The target was a bacterial acyltransferase, or possibly one domain of it, and the binder was a helical miniprotein of 66 residues.

Target sequence: MEFFEMRENIKKLILPFYRLYRSFLLYLYNYWLTRLPVYWVRKLYLNYVLKISVGRKSFVHMGCFFYPGKIIIGDNSVIGRDCHFLGTITIKNNVSITAKTYIFTVTHYKDDAAFGVFDTPVIIEDYAWVGAKAMILPGVKIGRGAILGAASTATKSVPDYAVFVGAPARQVGVRSREISYKLDYFPYFE

Starting binder: QKYLTPEEMAYLVKQGLEEAEEFGPHAADPMLDAAKDYSPEELKKYLTPEQFERYMKLKEEWEKKQ

Backbone model:
Amino acid sequence: MEFFEMRENIKKLILPFYRLYRSFLLYLYNYWLTRLPVYWVRKLYLNYVLKISVGRKSFVHMGCFFYPGKIIIGDNSVIGRDCHFLGTITIKNNVSITAKTYIFTVTHYKDDAAFGVFDTPVIIEDYAWVGAKAMILPGVKIGRGAILGAASTATKSVPDYAVFVGAPARQVGVRSREISYKLDYFPYFE
Amino acid sequence: QKYLTPEEMAYLVKQGLEEAEEFGPHAADPMLDAAKDYSPEELKKYLTPEQFERYMKLKEEWEKKQ
């Protein structure tokens, strides 16, 4: 009981230094390595230094900015240039996220008298296609095979295979459920 | 409400063409898959001649991979 309590006290003491260390590692990526035109170096740093899981055959373009949070990117997914990721985000397999997309999971609620911070995860399911300059708000799920059009803001979850456009995004149709591709993209010097 | 009109699909085709230009031809795969049930003739009237030529080239390469 005393040993367990002492261990908790040590955790409280160390946590601020660990957070500072993690912030520094994020800074090095976000302002330096993210612009390095050697992807395998960027991918190794993301996976092993930042602990941002980037799966097999996935490509994260230059200029992406990672805020503190738990970020997982699956297999065969392509993340375009200059995307921003804040909070708890799961991107699954064969996802295409186009340039300058912003994904937030952390927000404040207007009726919270304490102005507290809330983290509601975003999930982007297999074969989702997110157009350029999209914005995905906290708690949104982009369903399997769904399409979020360019410059759209997803304020509510997008159903599987639905096509949503606009700000706020609204459904305009559906796509075929018979998907017949696998993303396999390995550019040089990007 | 169910499937996109040809005009709405052509809008997505334009979006996919821009993505392929930025990221390479494989980035067009989601667009090509979405457009597969639409005839080129349906889409042609909503695209410039240049856009249509680029779409057909990507479509041909995609179909070879299938």
């Amino acid at each position: 009981m005393e040993f367990f309590e002492m261990r908790e006290n040590i955790k409280k003491l160390i946590l601020p230094f660990y957070r500072l260390y993690r912030s520094f590692l994020l800074y090095l990526y976000n302002y330096w390595l993210t612009r390095l035109p050697v992807y395998w170096v960027r991918k190794l740093y993301l996976n092993y230094v930042l602990k941002i899981s980037v799966g097999r055959k996935s490509f994260v373009h230059m200029g992406c900015f990672f805020y503190p949070g738990k970020i997982i990117i699956g297999d065969n997914s392509v993340i375009g240039r200059d995307c921003h990721f804040l909070g708890t985000i799961t991107i699954k397999n064969n996802v295409s996220i186009t340039a300058k997309t912003y994904i937030f999971t952390v927000t404040h609620y207007k009726d919270d008298a304490a102005f507290g911070v809330f983290d509601t995860p975003v999930i982007i399911e297999d074969y989702a296609w997110v157009g350029a300059k999209a914005m995905i708000l906290p708690g949104v799920k982009i369903g399997r095979g769904a399409i979020l059009g360019a410059a759209s803001t997803a304020t509510k979850s997008v159903p599987d295979y639905a096509v949503f456009v606009g700000a706020p995004a609204r459904q305009v149709g559906v796509r075929s459920r018979e998907i017949s591709y696998k993303l396999d993209y390995f550019p040089y010097f990007e | 409400q169910k499937y996109l009109t040809p005009e709405e699909m052509a809008y997505l085709v334009k979006q996919g063409l821009e993505e392929a230009e930025e990221f390479g031809p494989h980035a067009a795969d989601p667009m090509l898959d979405a457009a597969k049930d639409y005839s080129p003739e349906e889409l042609k009237k909503y695209l410039t001649p240049e856009q249509f030529e680029r779409y057909m080239k990507l479509k041909e390469e995609w179909e070879k991979k299938q």

The site on the target combined strand residues V163 and Q171 to V174 with loops bearing H61, T98, W129, I147 and much of the stretch from R175 to Y185. The binder met it with its N-terminal loop and first two helices. Every structure and binding outcome described here was computed, and none was measured. Each variant was built from, and compared with, the best design so far, called the template.

## Variant 1: G16F, F23P

With G16F and F23P, the modelled interface deteriorated sharply. Binder G16 had grazed target W129, while F23 had rested against target H61, G80, T98, A99 and Y185. The variant had no reliable bound position. Phenylalanine may have been too bulky beside W129, or proline may have distorted helix 1.

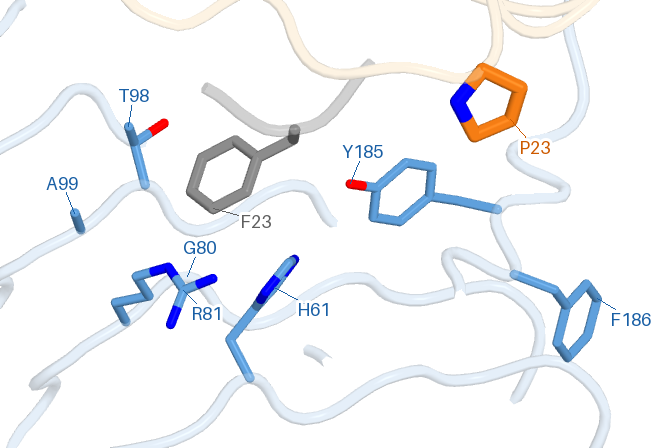
F23P laid onto the template's pose near target H61, T98 and Y185, with the old side chain gray, the new one orange and target residues blue. Dashes in these pictures mark polar contacts in a single prediction; the description keeps to bonds found in a majority of the models.

## Variant 2: Y3F, D33E

The variant carrying Y3F and D33E was predicted to bind far worse. Binder Y3 had lain against target V174. D33 had formed a salt bridge with target R175, hydrogen-bonded to S180 and touched I179 and Y181. No dependable pose emerged. Glutamate keeps the charge but reaches farther, which may have upset this network, although the lost tyrosine hydroxyl could also have mattered.

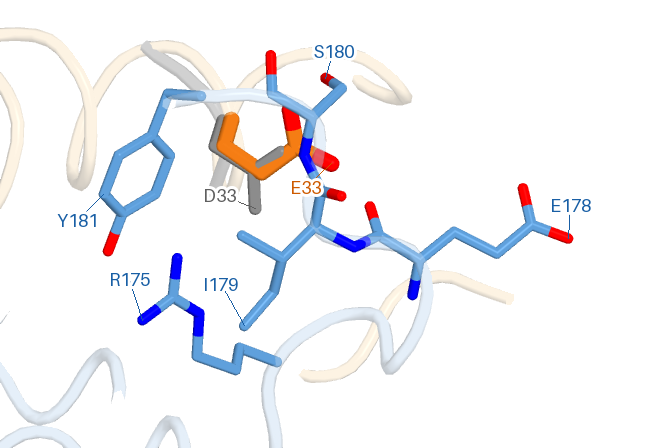
D33E laid onto the template's pose near target R175, S180 and Y181.

## Variant 3: E19D, F23Y, M31F, R54Q

Predicted binding was much weaker after E19D, F23Y, M31F and R54Q. Binder E19 had hydrogen-bonded to target T98 and W129, and M31 had also leaned on W129, whereas R54 had no lasting contact. With the pose uncertain, one can only infer that aspartate fell short of its partners or that the larger side chains at 23 and 31 fitted poorly.

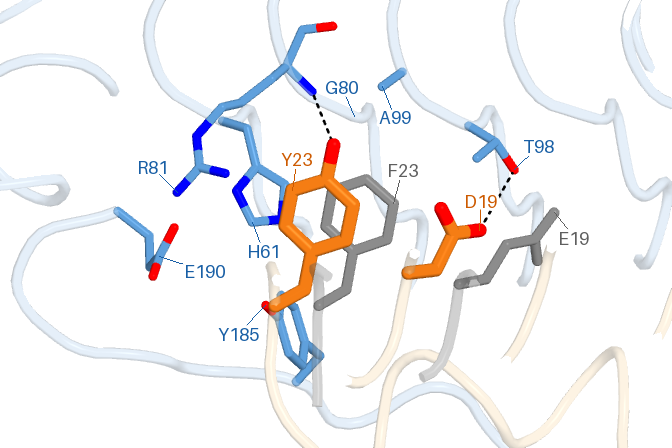
F23Y and E19D with target H61, R81, T98 and Y185.

## Variant 4: E19F, H26R, D29W, W62L

Combining E19F, H26R, D29W and W62L gave a design predicted to bind much more weakly. It did not settle convincingly on the site. Phenylalanine cannot make binder E19's hydrogen bonds, a plausible cost. However, D29 had also packed against target Y181, and H26 and W62 had brushed the same target loop, so the cause stayed open.

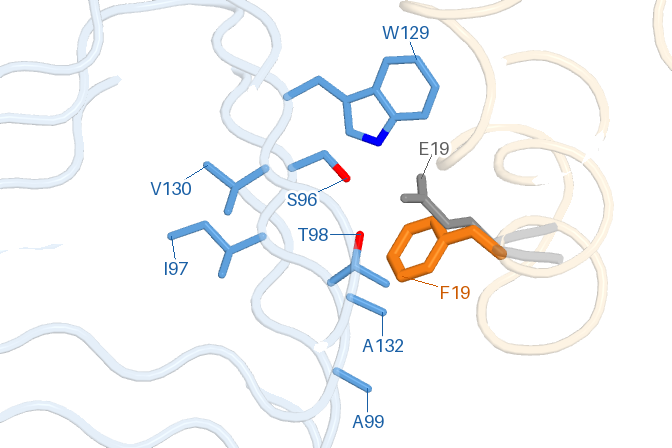
E19F laid onto the template's pose near target T98 and W129.

## Variant 5: D29Q, W62F

With D29Q and W62F, the modelled interface improved. In helix 2, binder Q29 lay against target Y181 as aspartate had. In helix 4, F62 gave up tryptophan's faint contact with target S180 and Y181, and elsewhere F23 stopped packing against target Y185. These contacts did not explain the gain, though neutral glutamine may suit both a helix and an aromatic neighbour better than aspartate. Both mutations entered the template.

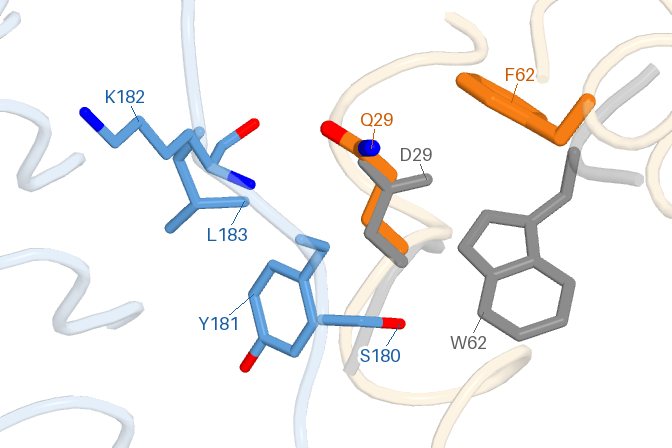
D29Q and W62F with target S180 to L183.

## Variant 6: E22L, K36R

E22L and K36R made predicted binding far weaker. Binder R36 kept lysine's hydrogen bond to the backbone of target E178, added a salt bridge and packing with that residue, and hydrogen-bonded to S176 and S180. Meanwhile, L22 lost the salt bridge that E22 made with target R81 in this template. That loss may have outweighed the additions, but neither mutation was tested alone. New contacts did not guarantee a better prediction.

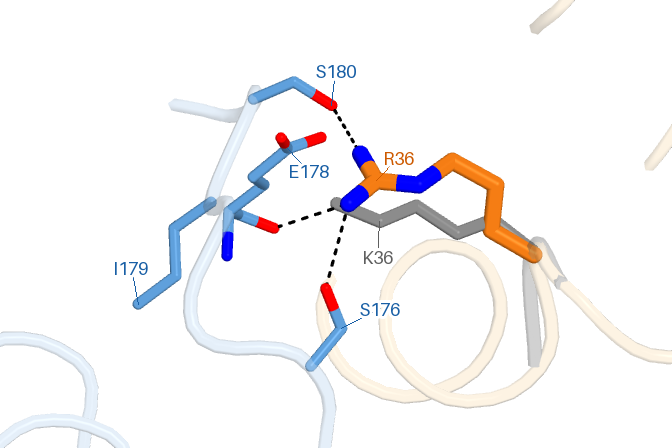
K36R with target S176, E178 and S180.

## Variant 7: Y3F, E8A, E19K, F23S

After Y3F, E8A, E19K and F23S, the design was predicted to bind far worse, and its placement was unclear. Binder Y3 had been touching target V174 and R175, and E8 had skimmed V172. Lysine at 19 could not accept hydrogen bonds as glutamate could, and serine at 23 removed the ring beside target H61. Either change might have loosened helix 1.

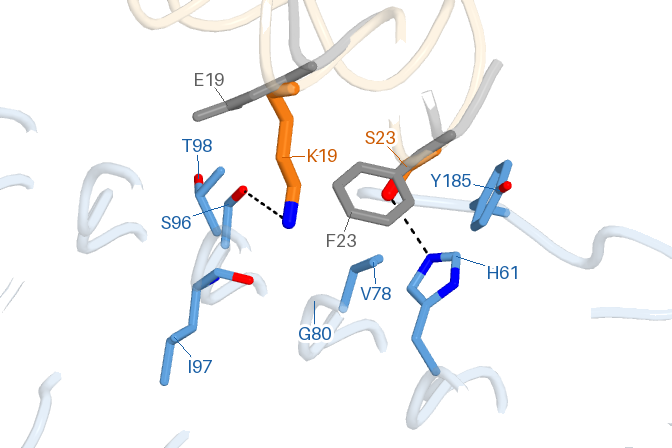
E19K and F23S with target H61, G80, T98 and Y185.

## Variant 8: L4M, D33E

The modelled interface deteriorated greatly with L4M and D33E. Binder L4 had sat against target V163, V172 and G173, a nonpolar patch that flexible methionine might fill less snugly. No trustworthy pose showed what had changed. D33E had now accompanied a large loss with different partner mutations, strengthening the suspicion that side-chain length mattered beside target R175.

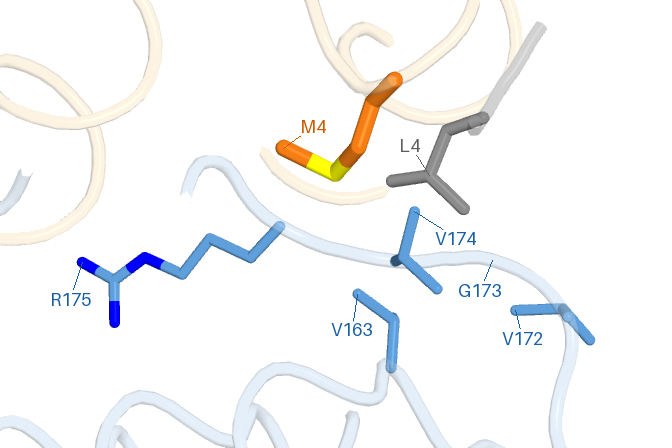
L4M with target V163, V172 and G173.

## Variant 9: E19S, E22F

A design with E19S and E22F was predicted to bind much more weakly. Both glutamates of binder helix 1 had had polar partners on the target: T98 and W129 for E19, and R81 for E22. Serine was probably too short to stand in, and phenylalanine cannot form a salt bridge. The binder's position was left unresolved.

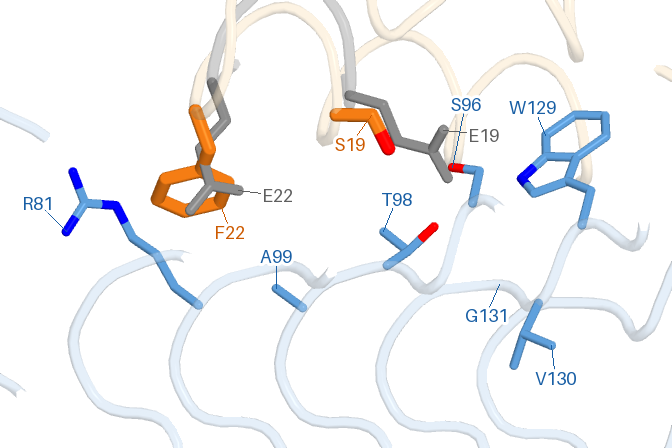
E19S and E22F with target R81, T98 and W129.

## Variant 10: Y3F, G16E, E19R, E22L

Predicted binding became far weaker with Y3F, G16E, E19R and E22L. No credible pose remained. The same binder glutamates were gone, and a charged side chain replaced the glycine beside target W129. The new glutamate at 16 evidently could not compensate for the other changes, and may itself have crowded the ring.

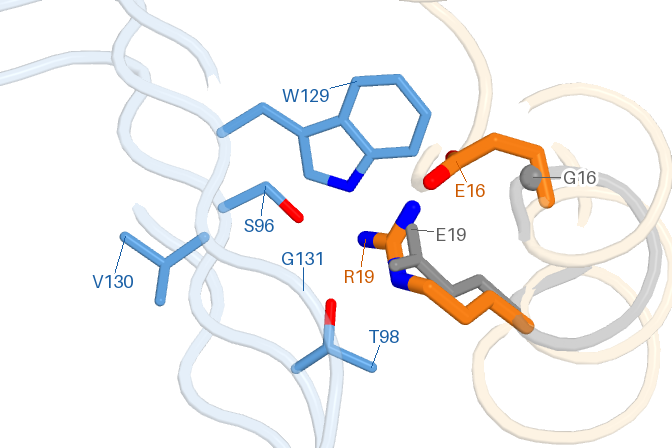
E19R and G16E laid onto the template's pose near target T98 and W129.

## Variant 11: D33N, K36D

When D33N and K36D were introduced, the modelled interface deteriorated severely, leaving no reliable pose. Asparagine resembles binder D33 in size but lacks the charge for a salt bridge with target R175. Aspartate at 36 cannot donate lysine's hydrogen bond to the backbone of target E178, and might be repelled by that acidic residue. Either could have released helix 2.

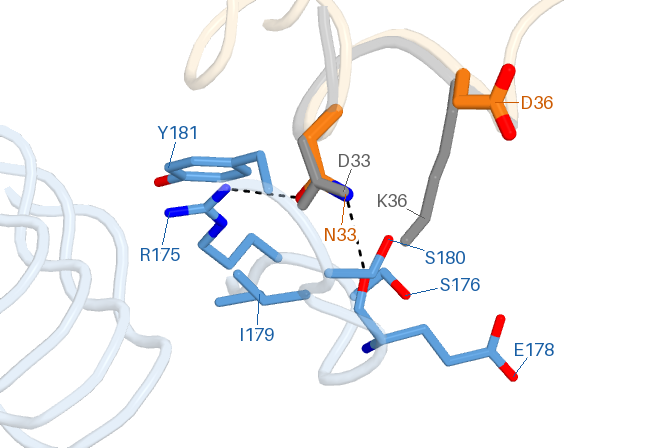
D33N and K36D with target R175, E178 and S180.

## Variant 12: K2I, A34F

The pair K2I and A34F was predicted to bind far worse. Binder K2 had hydrogen-bonded to target V174 backbone to backbone, which isoleucine could in principle also do. A34 had lain just within reach of target I147 and R175. Crowding by phenylalanine therefore seemed the likelier cause, though there was no firm pose to confirm it.

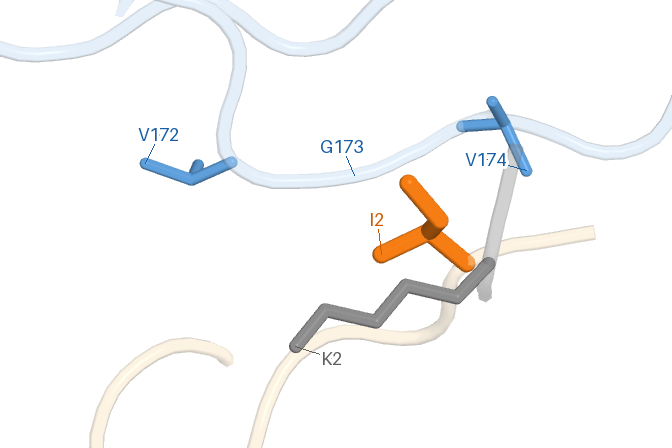
K2I with target V172, G173 and V174.

## Variant 13: L4T, E19W

L4T together with E19W left predicted binding much weaker, and the variant could not be placed with certainty. Threonine offered less nonpolar surface than binder L4 to the patch around target V163. Tryptophan put a bulky ring where E19's carboxylate had met target T98 and W129. Both the N-terminal loop and helix 1 may have lost their fit.

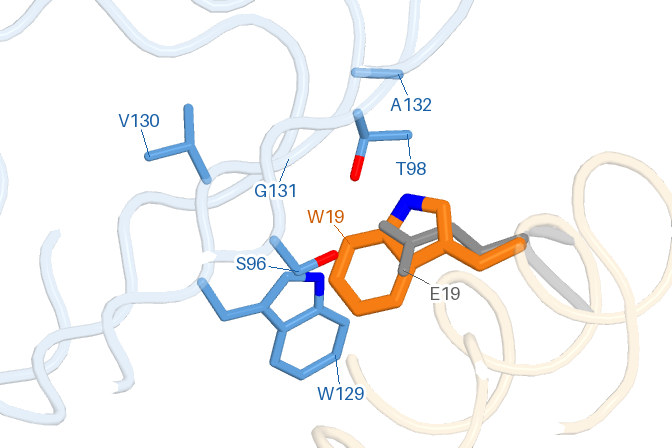
E19W laid onto the template's pose near target T98 and W129.

## Variant 14: Y3W, P30L, D33P, K36F

With Y3W, P30L, D33P and K36F, the binder was predicted to bind far more weakly. Binder P30 had nestled among target W129, Y181 and L183, where leucine might not fit. The changes at 33 and 36 removed the side chains that bonded to target R175 and E178, and proline at 33 could have bent helix 2. Without a clear pose, these effects could not be separated from that of the larger ring at 3.

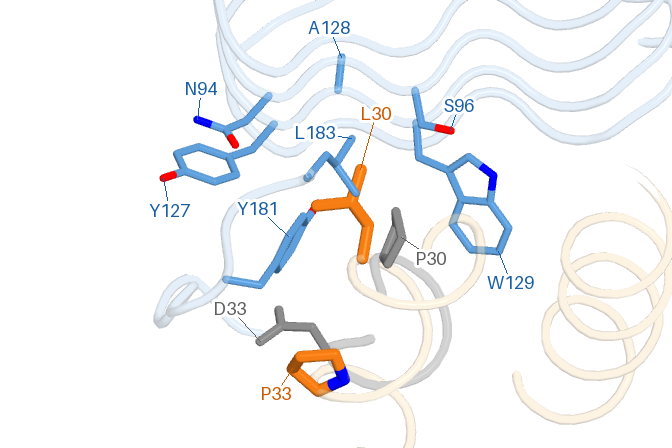
P30L and D33P laid onto the template's pose near target W129, Y181 and L183.

## Variant 15: F23E, H26N

The design with F23E and H26N was predicted to bind more tightly. Binder E23 gave up phenylalanine's packing against target H61, G80 and T98, but gained a hydrogen bond to the backbone of A99 and kept its own backbone's bond to Y185. N26 lay against target Y185 as histidine had. This part of the site apparently accepted a polar side chain in place of a ring, though the credit could not be divided. Both mutations were carried forward.

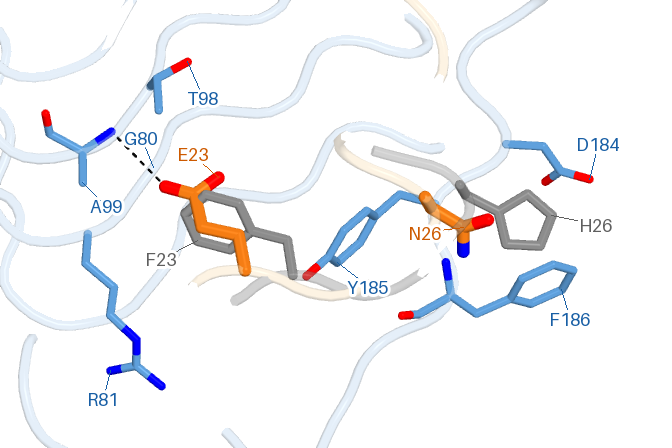
F23E and H26N with target T98, A99, D184 and Y185.

## Variant 16: Q1S, Y11P, E18D, A27G

Predicted binding was stronger with Q1S, Y11P, E18D and A27G. Binder S1 lost glutamine's hydrogen bond to target Q171 and only brushed Q171 and V174. Positions 11 and 18 stayed clear of the target, while G27 came lightly against target Y185. Nearby, binder N26 gained a hydrogen bond to the backbone of target D184, and E23 lost its bond to A99. The start of helix 2 may have settled differently, but the contacts gave no clear explanation. This variant became the template.

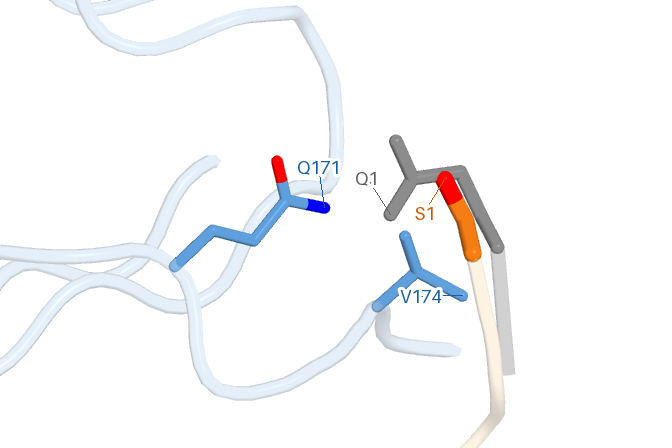
Q1S with target Q171 and V174.

## Variant 17: E19V, K36R

The modelled interface deteriorated markedly after E19V and K36R, and no pose was dependable. Valine could not reproduce binder E19's hydrogen bonds to target T98 and W129. K36 had bonded to the backbone of target E178 while lying near the positive R175, and arginine would have preserved any repulsion there. Each position had figured in earlier losses, so either might have been responsible.

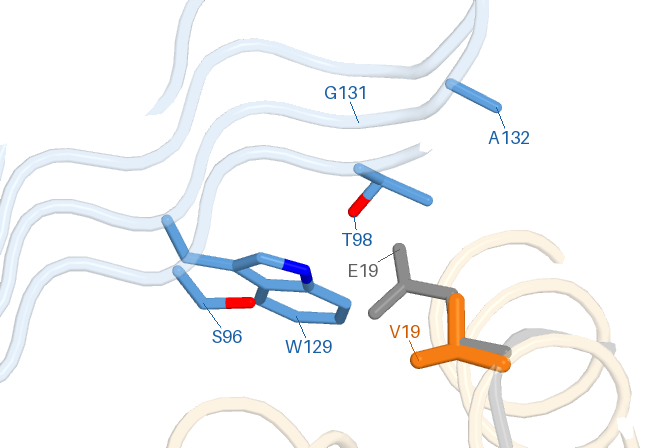
E19V laid onto the template's pose near target T98 and W129.

## Variant 18: Q29L, M31D

Finally, Q29L and M31D produced a design predicted to bind much worse. Binder Q29 had rested on target Y181 and M31 on target W129. Leucine could plausibly still pack against tyrosine, whereas aspartate replaced a long nonpolar side chain with a short charged one. That made M31D the stronger suspect, although the variant's pose was too uncertain to tell.

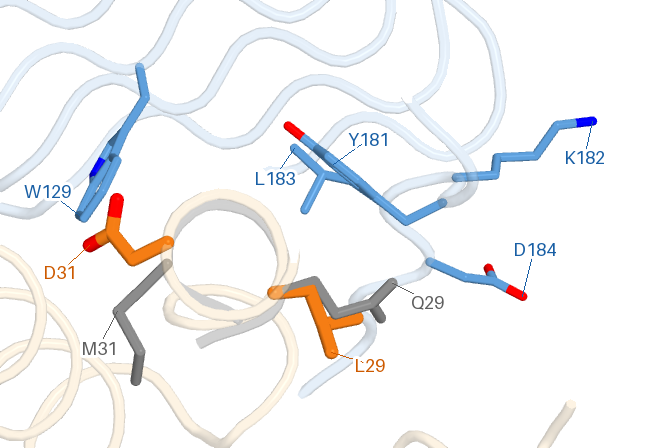
Q29L and M31D laid onto the template's pose near target W129 and Y181.

## The final design

Variant 16 was the best design overall. It carried Q1S, Y11P, E18D, F23E, H26N, A27G, D29Q and W62F, had a confidently modelled interface, and was predicted to bind far better than the starting binder.

Final binder: SKYLTPEEMAPLVKQGLDEAEEEGPNGAQPMLDAAKDYSPEELKKYLTPEQFERYMKLKEEFEKKQ

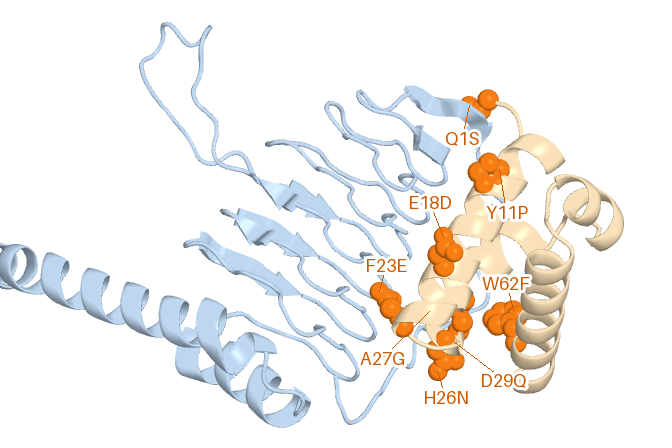
The final complex, with the target pale blue, the binder pale orange and side chains that differ from the start shown as orange spheres.

## What the predictions favored

Because mutations always came in groups, preferences at single positions remained inferences. The predictions favored surrounding target W129 with nonpolar binder residues L12, P30 and M31, alongside Q15, which also hydrogen-bonded to the backbone of target A150. They favored glutamate at binder position 19, bonding to target T98 and W129, and aspartate at 33, meeting target R175 and S180. Every variant that replaced either acid was predicted to bind far worse, even when the charge was kept.

The best model also paired the backbone of binder K2 with target V174, laid Y3 on V174 and R175, set L4 against V163 and V172, and used K36 to reach the backbone of E178. Predicted gains came with polar residues along the target's Y181 to Y185 loop: binder E23 against Y185 and H61, N26 bonding to the backbone of D184, and Q29 against Y181.

The predictions argued against bulk at binder positions 16 and 34, a charge at 31, and arginine or other replacements at 36. They also discouraged nonpolar residues at 22, although E22's salt bridge to target R81 was not among the final design's contacts.